# Nanobody recognition of a DsrE family protein

The target is a DsrE family protein: MVNAAIVILAGTESHADTGRLVNGLEAAKEFAENDEDELELIFDGAGTQWVEELEDEDHDYHDLYESVQDEAAVCDYCAGAFGVDDAVEDQGLVRIDENEGHPSVRSMVDDDYEIITF

The starting nanobody, numbered sequentially like the target: QVQLVESGGGMVQPGGSLRLSCAASGFIFSSYAMSWVRRAPGKGPEWVSVIMASDGATSYADSVEGRFTISRDNAKNTLYLQMNSLKPEDTALYYCARARKTDPFDLDYWGQGTQVTVSS

The two are predicted to dock like this:
């Protein structure tokens, strides 16, 4: 049993950023497939832009995103700052705002989450 | 460790009110749909109400709709059930439960329950 927080920080501008996204989503999928694990998949910072981009059914990684979409949440402040509020609402994604509109990293550490950023 | 601790149960006369609380810890409370489930003496579990994480939408069993109100305070990691117009058939052990993210009716963690007794 492991508590894992997979935090996608990489933006959408380069192939390297896409590579980090894919590795993060694959890691989230691995945790999600183990029923005894606790998983949080969080799109934060520039990474919040991915929830809008991955809605496109023609995107190479759309299906990978759909496989973990039920696990996904976004930083509330960052969703606004990066202009993806509509995509978040349309998908019914959870917005996390525990620390001044952001996810609370300290609370996740207190709850023994392994925090892994991509 | 996921923990759910209910409180606020007690004995009340028909027509009375109670407010149940459920203190949650060990997980990101705001990320999960949460439910109340009750078990009357000699009976199996009966779902009572759910509140969704994403939009706070609520749903109720027909037997309690209009009388019970589920709510949550994400800043305090607390789930509530306001129970009004209580009837003897509401007598049960009330459980707070967490839903899996994939299905709001698939409940993976439960509290110990708090007893509600409605009698003259």

Every structure and outcome here reflects a computed view of the interface, not a laboratory measurement.

## Serine 31 to threonine

With serine 31 mutated to threonine, the binder is predicted to outbind the starting design. This CDR1 residue keeps its hydrogen bond to target Glu40 and now also packs against target Glu40, Val94 and Ile96. The extra methyl group probably adds nonpolar contact without sacrificing the hydroxyl. Thr31 is carried forward, and each variant builds on the best design so far.

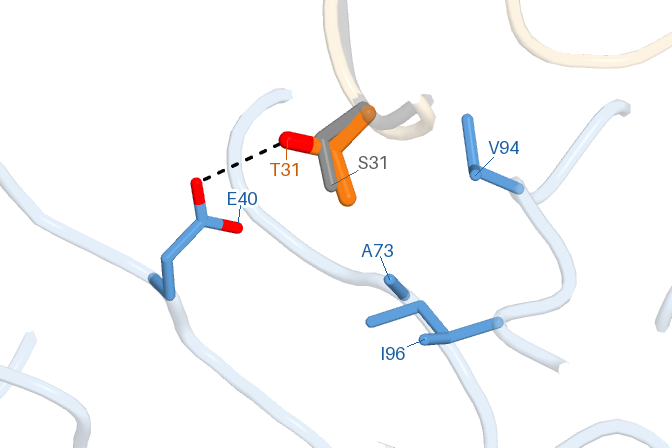
Serine 31 to threonine, with the old side chain gray, the new one orange, and target Glu40, Val94 and Ile96 blue. These views use one predicted model apiece and draw its polar contacts as dashes; a bond that most other predictions lack is treated as absent in the text.

## Phenylalanine 27 to asparagine, isoleucine 28 to serine

The computed verdict on these CDR1 mutations is strongly detrimental. Ile28 rests against target Glu40, Met108 and Tyr113, while Phe27 only grazes the target. The variant cannot be placed reliably, so the loss of hydrophobic bulk is only a plausible explanation.

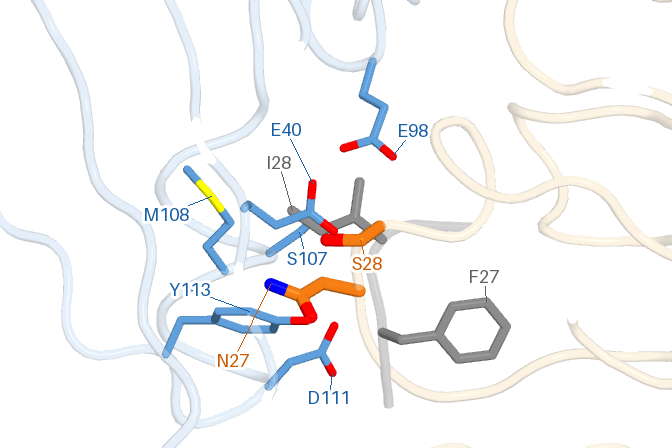
Phenylalanine 27 to asparagine and isoleucine 28 to serine, overlaid on the earlier pose near target Glu40, Met108 and Tyr113.

## Phenylalanine 27 to glutamate, lysine 101 to histidine

This pair is expected to give a far worse binder, again with no dependable pose. In CDR3, Lys101 forms a salt bridge with target Glu40 and a hydrogen bond to the backbone of target Leu39. A shorter, mostly neutral histidine may sustain neither, while Glu27 would bring negative charge near target Asp111.

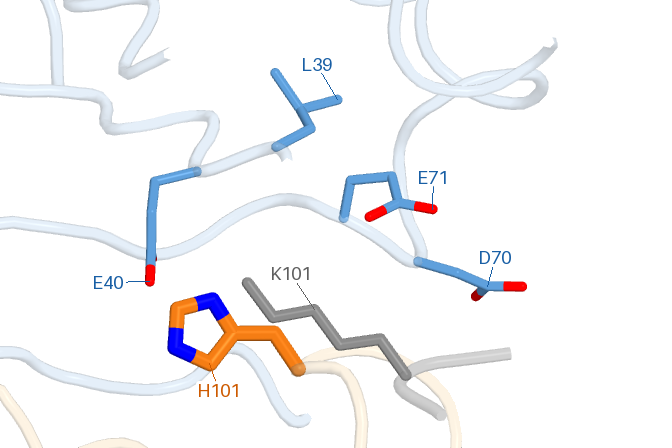
Lysine 101 to histidine, beside target Leu39, Glu40 and Glu71.

## Tyrosine 32 to arginine, threonine 102 to arginine

With both arginines in place, the binder is predicted to underperform the best design so far. In CDR1, Arg32 replaces a hydrogen bond to target Glu38 with a salt bridge. In CDR3, Arg102 pairs with target Asp70, which threonine hardly reached. However, binder Thr31 loses its hold on target Glu40, which may outweigh the new charge pairs.

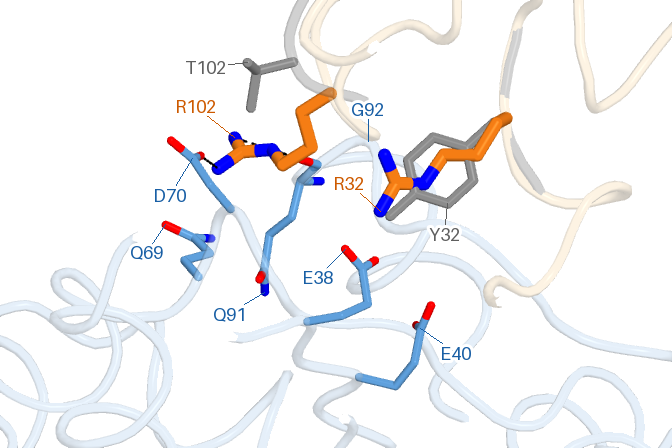
Tyrosine 32 and threonine 102 to arginine, with the old binder overlaid on the new pose near target Glu38, Glu40 and Asp70.

## Tyrosine 32 to glutamate

The prediction judges this mutation detrimental. The hydrogen bond from Tyr32 to target Glu38 disappears, and the binder adopts a different pose with Glu32 near target Glu40 and Asp111. Repulsion between carboxylates is a likely cost.

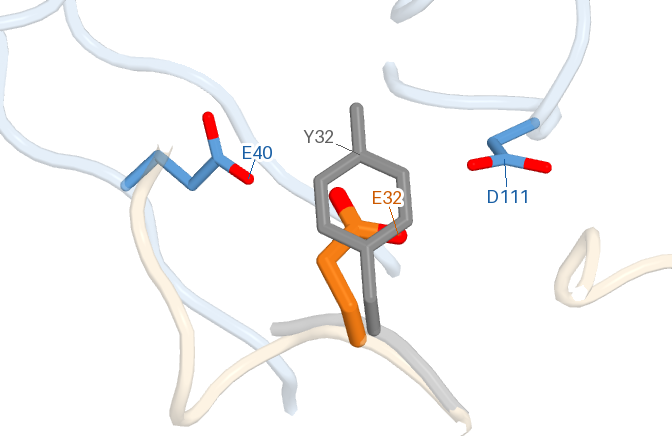
Tyrosine 32 to glutamate, with the old binder overlaid on the new pose near target Glu40 and Asp111.

## Threonine 31 to glycine

Glycine here is expected to make a worse binder. It gives up threonine's hydrogen bond and packing, leaving only a faint contact with target Val94. Neighboring hydrogen bonds rearrange, apparently without making up the loss.

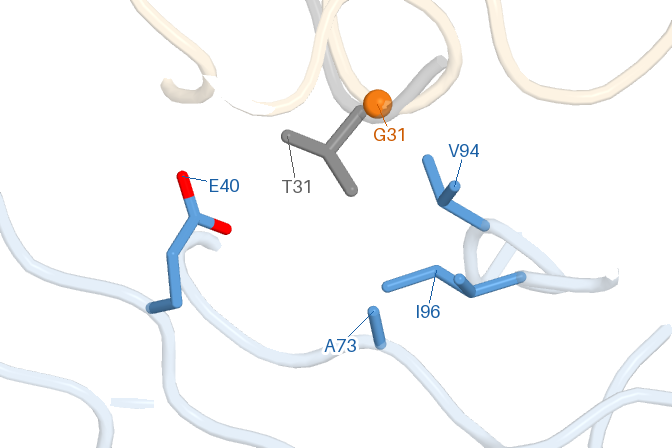
Threonine 31 to glycine, beside target Glu40, Val94 and Ile96.

## Serine 30 to valine, serine 54 to glycine

With these mutations, the binder is predicted to outbind the best design so far. In CDR1, position 30 trades a hydrogen bond to target Glu98 for packing against target Val94. In CDR2, position 54 largely withdraws from target Gly92 and Val94. Valine may suit this nonpolar patch better, although the two effects cannot be separated. Both mutations are kept.

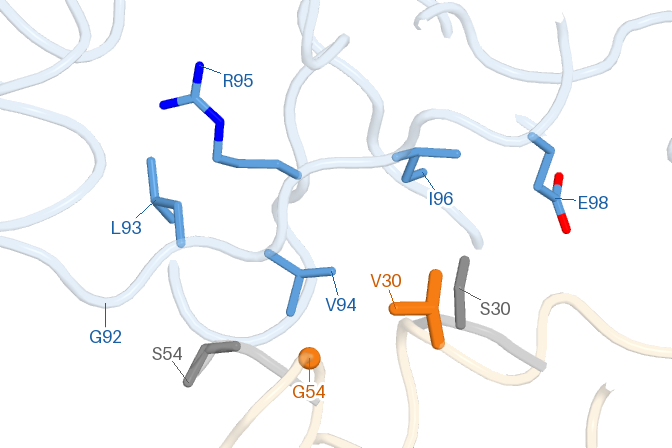
Serine 30 to valine and serine 54 to glycine, near target Gly92, Val94 and Glu98.

## Isoleucine 28 to leucine, threonine 102 to methionine

The modelled effect of this pair is detrimental. Leu28 preserves packing against target Glu40 and Met108, and Met102 reaches target Asp70 and Leu93. Yet binder Tyr32 and Lys101 lose their hydrogen bonds to target Glu38 and Leu39, suggesting that the added packing comes at the expense of polar alignment.

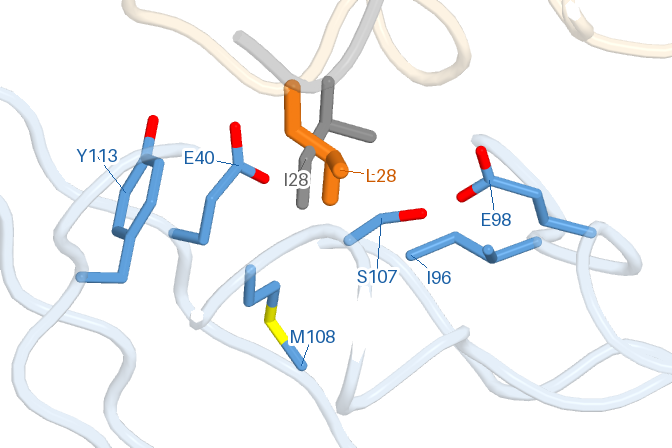
Isoleucine 28 to leucine, beside target Glu40, Met108 and Tyr113.

## Isoleucine 28 to tyrosine, valine 30 to isoleucine

Together these are expected to make a better binder. Tyr28 retains contact with target Glu40 and Met108 and extends to Ile96 and Glu98. It hydrogen bonds to target Glu98 and the Ser104 backbone, while its own backbone bonds to target Tyr113. Position 30 moves its packing from target Val94 to Ile96.

A ring tipped with a hydroxyl seems well suited to this partly nonpolar, partly polar site, though Ile30 may share the credit. Both mutations are carried forward.

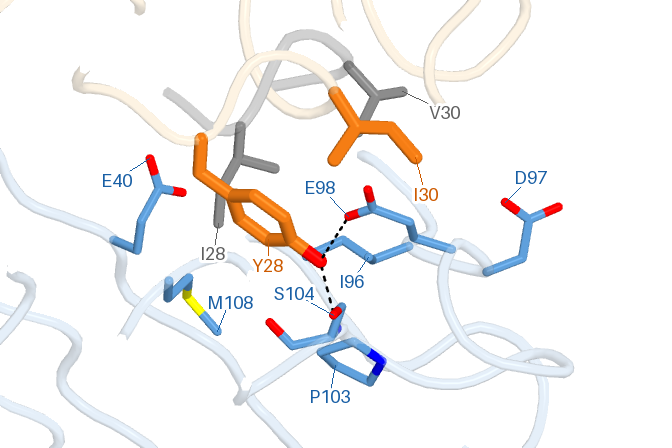
Isoleucine 28 to tyrosine and valine 30 to isoleucine, near target Ile96, Glu98, Ser104 and Met108.

## Phenylalanine 27 to asparagine, alanine 53 to tyrosine

With this pair in place, predicted binding falls far below that of the best design so far. In CDR2, Tyr53 keeps alanine's contact with target Val94 and adds Arg95, while Asn27, like phenylalanine, scarcely meets the target. Binder Gly26, Ile30 and Thr31 each lose a contact, so either mutation may be unsettling CDR1.

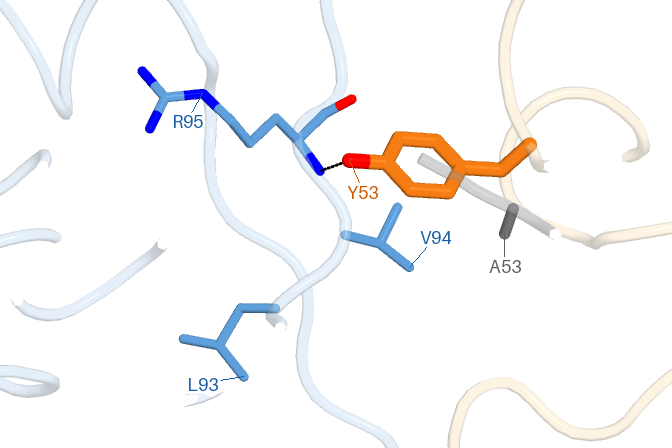
Alanine 53 to tyrosine, beside target Leu93, Val94 and Arg95.

## Tyrosine 28 to leucine, arginine 100 to asparagine

The computed verdict on this variant is unfavorable. Leu28 still lies against target Glu40 and Met108 but lacks tyrosine's hydrogen bonds and wider reach. Position 100 in CDR3 makes no lasting target contact in either form, so position 28 is the likelier cause.

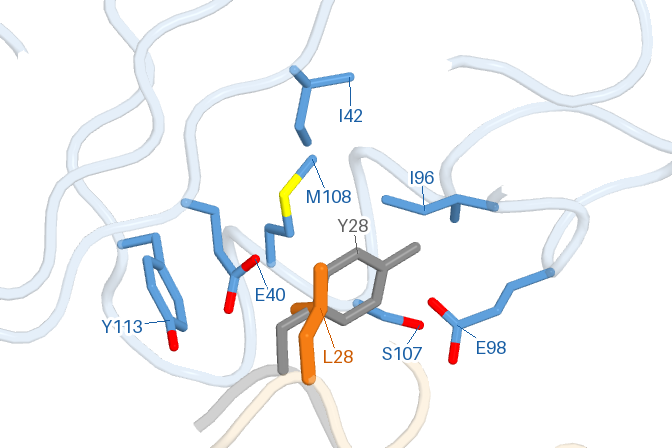
Tyrosine 28 to leucine, near target Glu40, Ile96, Glu98 and Met108.

## Threonine 31 to serine

Returning to serine is expected to give a worse binder. The hydrogen bond to target Glu40 survives, but packing against target Glu40 and Ile96 does not. This reversal again points to the value of threonine's methyl group.

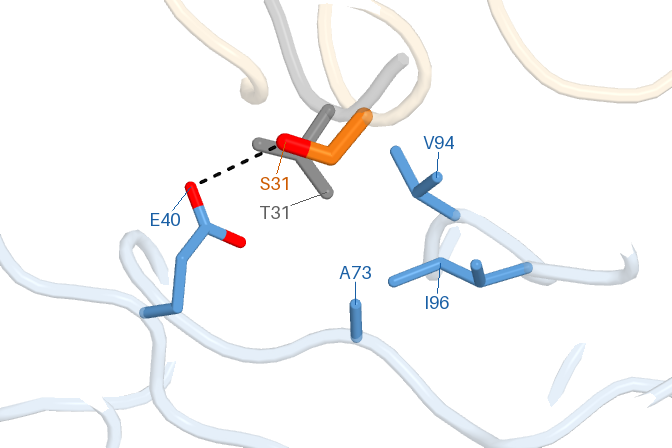
Threonine 31 to serine, beside target Glu40, Val94 and Ile96.

## Tyrosine 28 to lysine, isoleucine 30 to threonine

With these mutations, the binder is predicted to trail the best design so far by a wide margin. Both original residues pack against target Ile96, and their more polar replacements yield no reliable pose. Lysine's charge apparently cannot compensate, despite the acidic residues nearby.

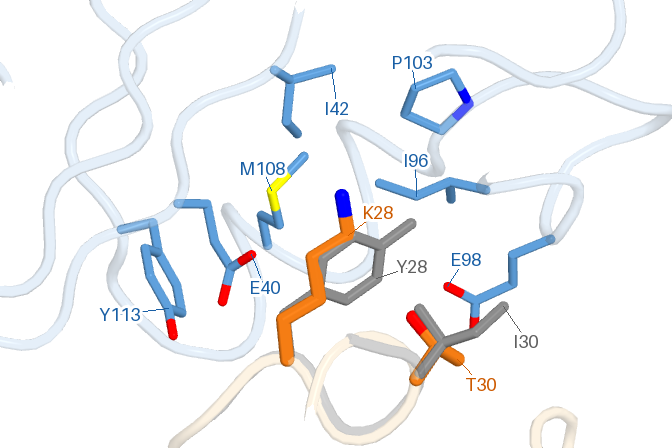
Tyrosine 28 to lysine and isoleucine 30 to threonine, overlaid on the earlier pose near target Ile96, Glu98 and Met108.

## Threonine 31 to tyrosine

The prediction rates this mutation strongly detrimental. Tyr31 packs against target Glu40, Ile96 and Glu98 but loses the hydrogen bond to Glu40. The pose shifts, and binder Tyr28 parts from target Ile96 and Ser104. The ring is probably too large for this site.

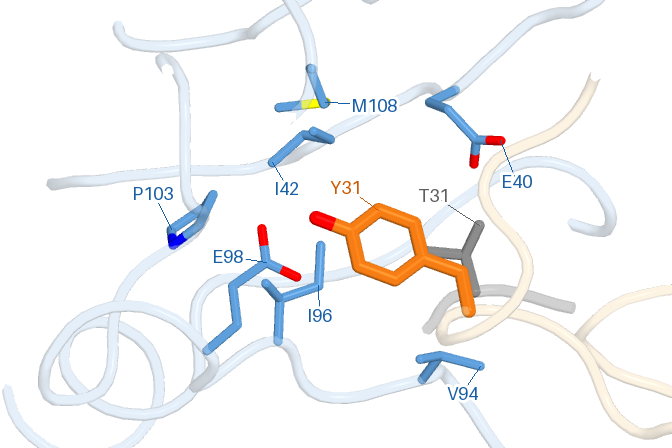
Threonine 31 to tyrosine, beside target Glu40, Ile96 and Glu98.

## Phenylalanine 27 to lysine

Lysine here is expected to make a far worse binder. Neither side chain does more than brush the target, so direct contacts do not explain the result. Binder Gly26 and Tyr28 lose hydrogen bonds to target Asp111, Ser104 and Tyr113, suggesting that Phe27 supports the shape of CDR1. That would fit the poor showing of every variant that replaces it.

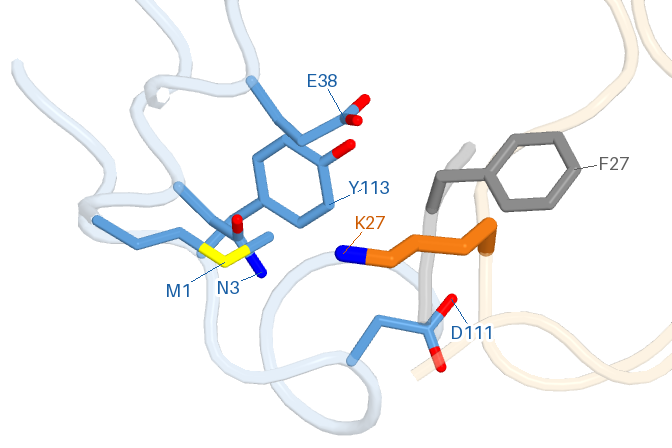
Phenylalanine 27 to lysine, near target Asn3, Glu38, Asp111 and Tyr113.

## Glycine 54 to methionine, arginine 100 to tyrosine

With both in place, the binder is predicted to fall well short of the best design so far. Met54, like glycine, only skims the target around Val94. Tyr100 gains a hydrogen bond to target Glu71, while binder Ile30 loses contact with target Ile96. These modest changes leave the large decline unexplained.

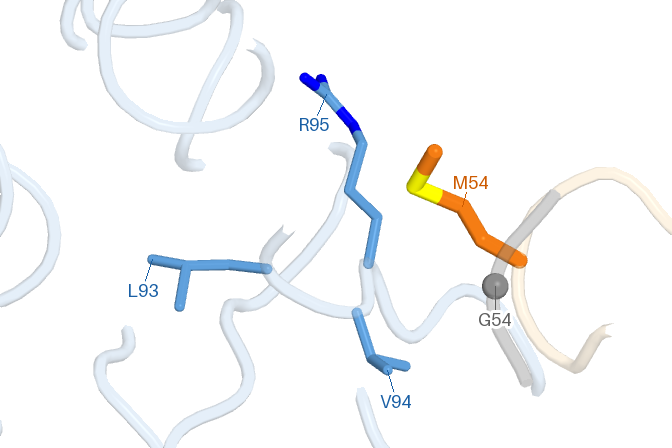
Glycine 54 to methionine, beside target Leu93, Val94 and Arg95.

## Tyrosine 28 to aspartate

The computed verdict is strongly detrimental, and no trustworthy pose emerges. Aspartate is too short to span the surface that tyrosine covers, and target Glu40 and Glu98 would probably repel it.

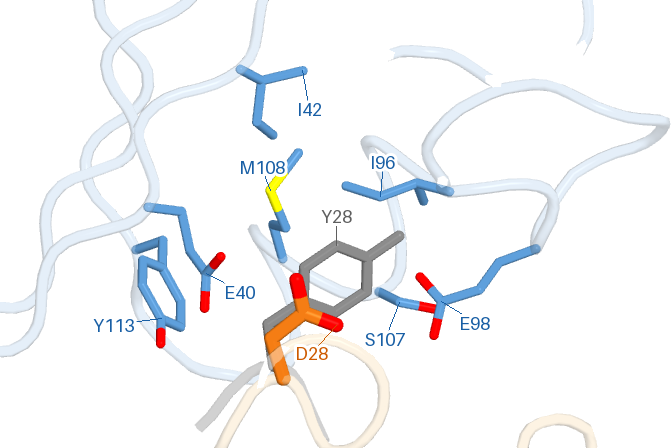
Tyrosine 28 to aspartate, near target Glu40, Ile96, Glu98 and Met108.

## Tyrosine 28 to methionine, arginine 98 to histidine

This pair is expected to give a worse binder. Met28 retains packing against target Glu40, Ile96 and Met108 but none of tyrosine's hydrogen bonds. In CDR3, His98 loses arginine's salt bridge to target Glu38, which now lies near the like charge of binder Asp108. Either loss could contribute.

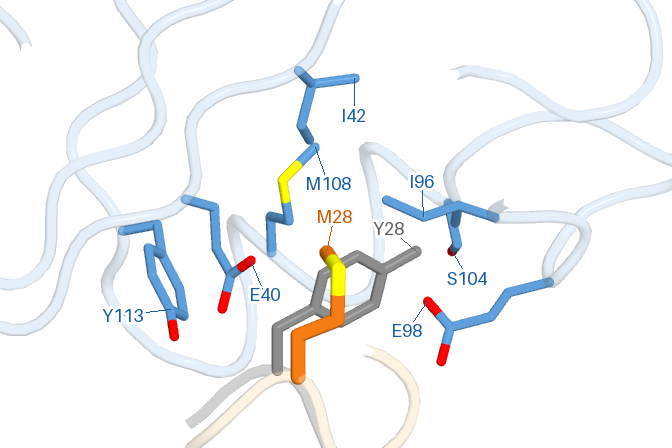
Tyrosine 28 to methionine, near target Glu40, Ile96, Ser104 and Met108.

## What the target wants from a binder

The best design overall is: QVQLVESGGGMVQPGGSLRLSCAASGFYFITYAMSWVRRAPGKGPEWVSVIMAGDGATSYADSVEGRFTISRDNAKNTLYLQMNSLKPEDTALYYCARARKTDPFDLDYWGQGTQVTVSS

It differs from the start by Tyr28, Ile30, Thr31 and Gly54. It is predicted to bind far better, with a confidently modelled interface.

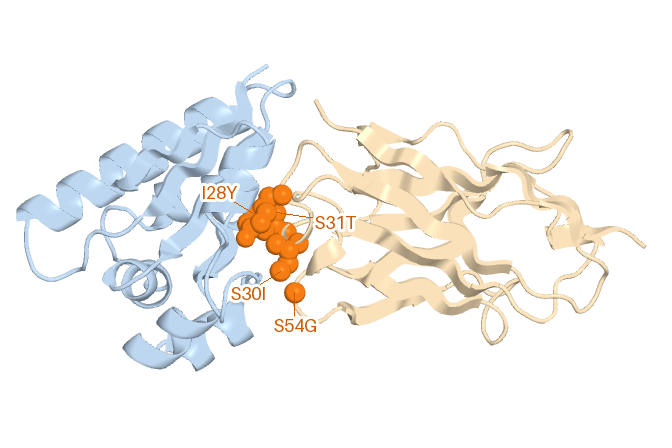
The final complex, with the target pale blue, the binder pale orange and side chains that differ from the start as orange spheres.

The predictions favor an interface led by CDR1, with side chains that combine packing and hydrogen bonding. Tyrosine at binder position 28 spans target Ile96 and Met108 while bonding to Glu98 and Ser104. At position 31, threonine offers target Glu40 a hydroxyl and Ile96 a nonpolar contact, and it outperforms the smaller and larger residues tried. A branched hydrophobic residue at 30 and small residues at 53 and 54 are also favored, though that evidence comes from paired mutations. Phe27 is worth preserving, probably as a support for the loop.

The favored designs meet target Glu38 with binder Tyr32 and Arg98, and target Glu40 with binder Lys101. The predictions argue against acidic residues at binder positions 28 and 32, polar or charged replacements at 27, and a bulky ring at 31. They also disfavor variants that gain contacts at 53, 100 or 102 while disturbing those of CDR1.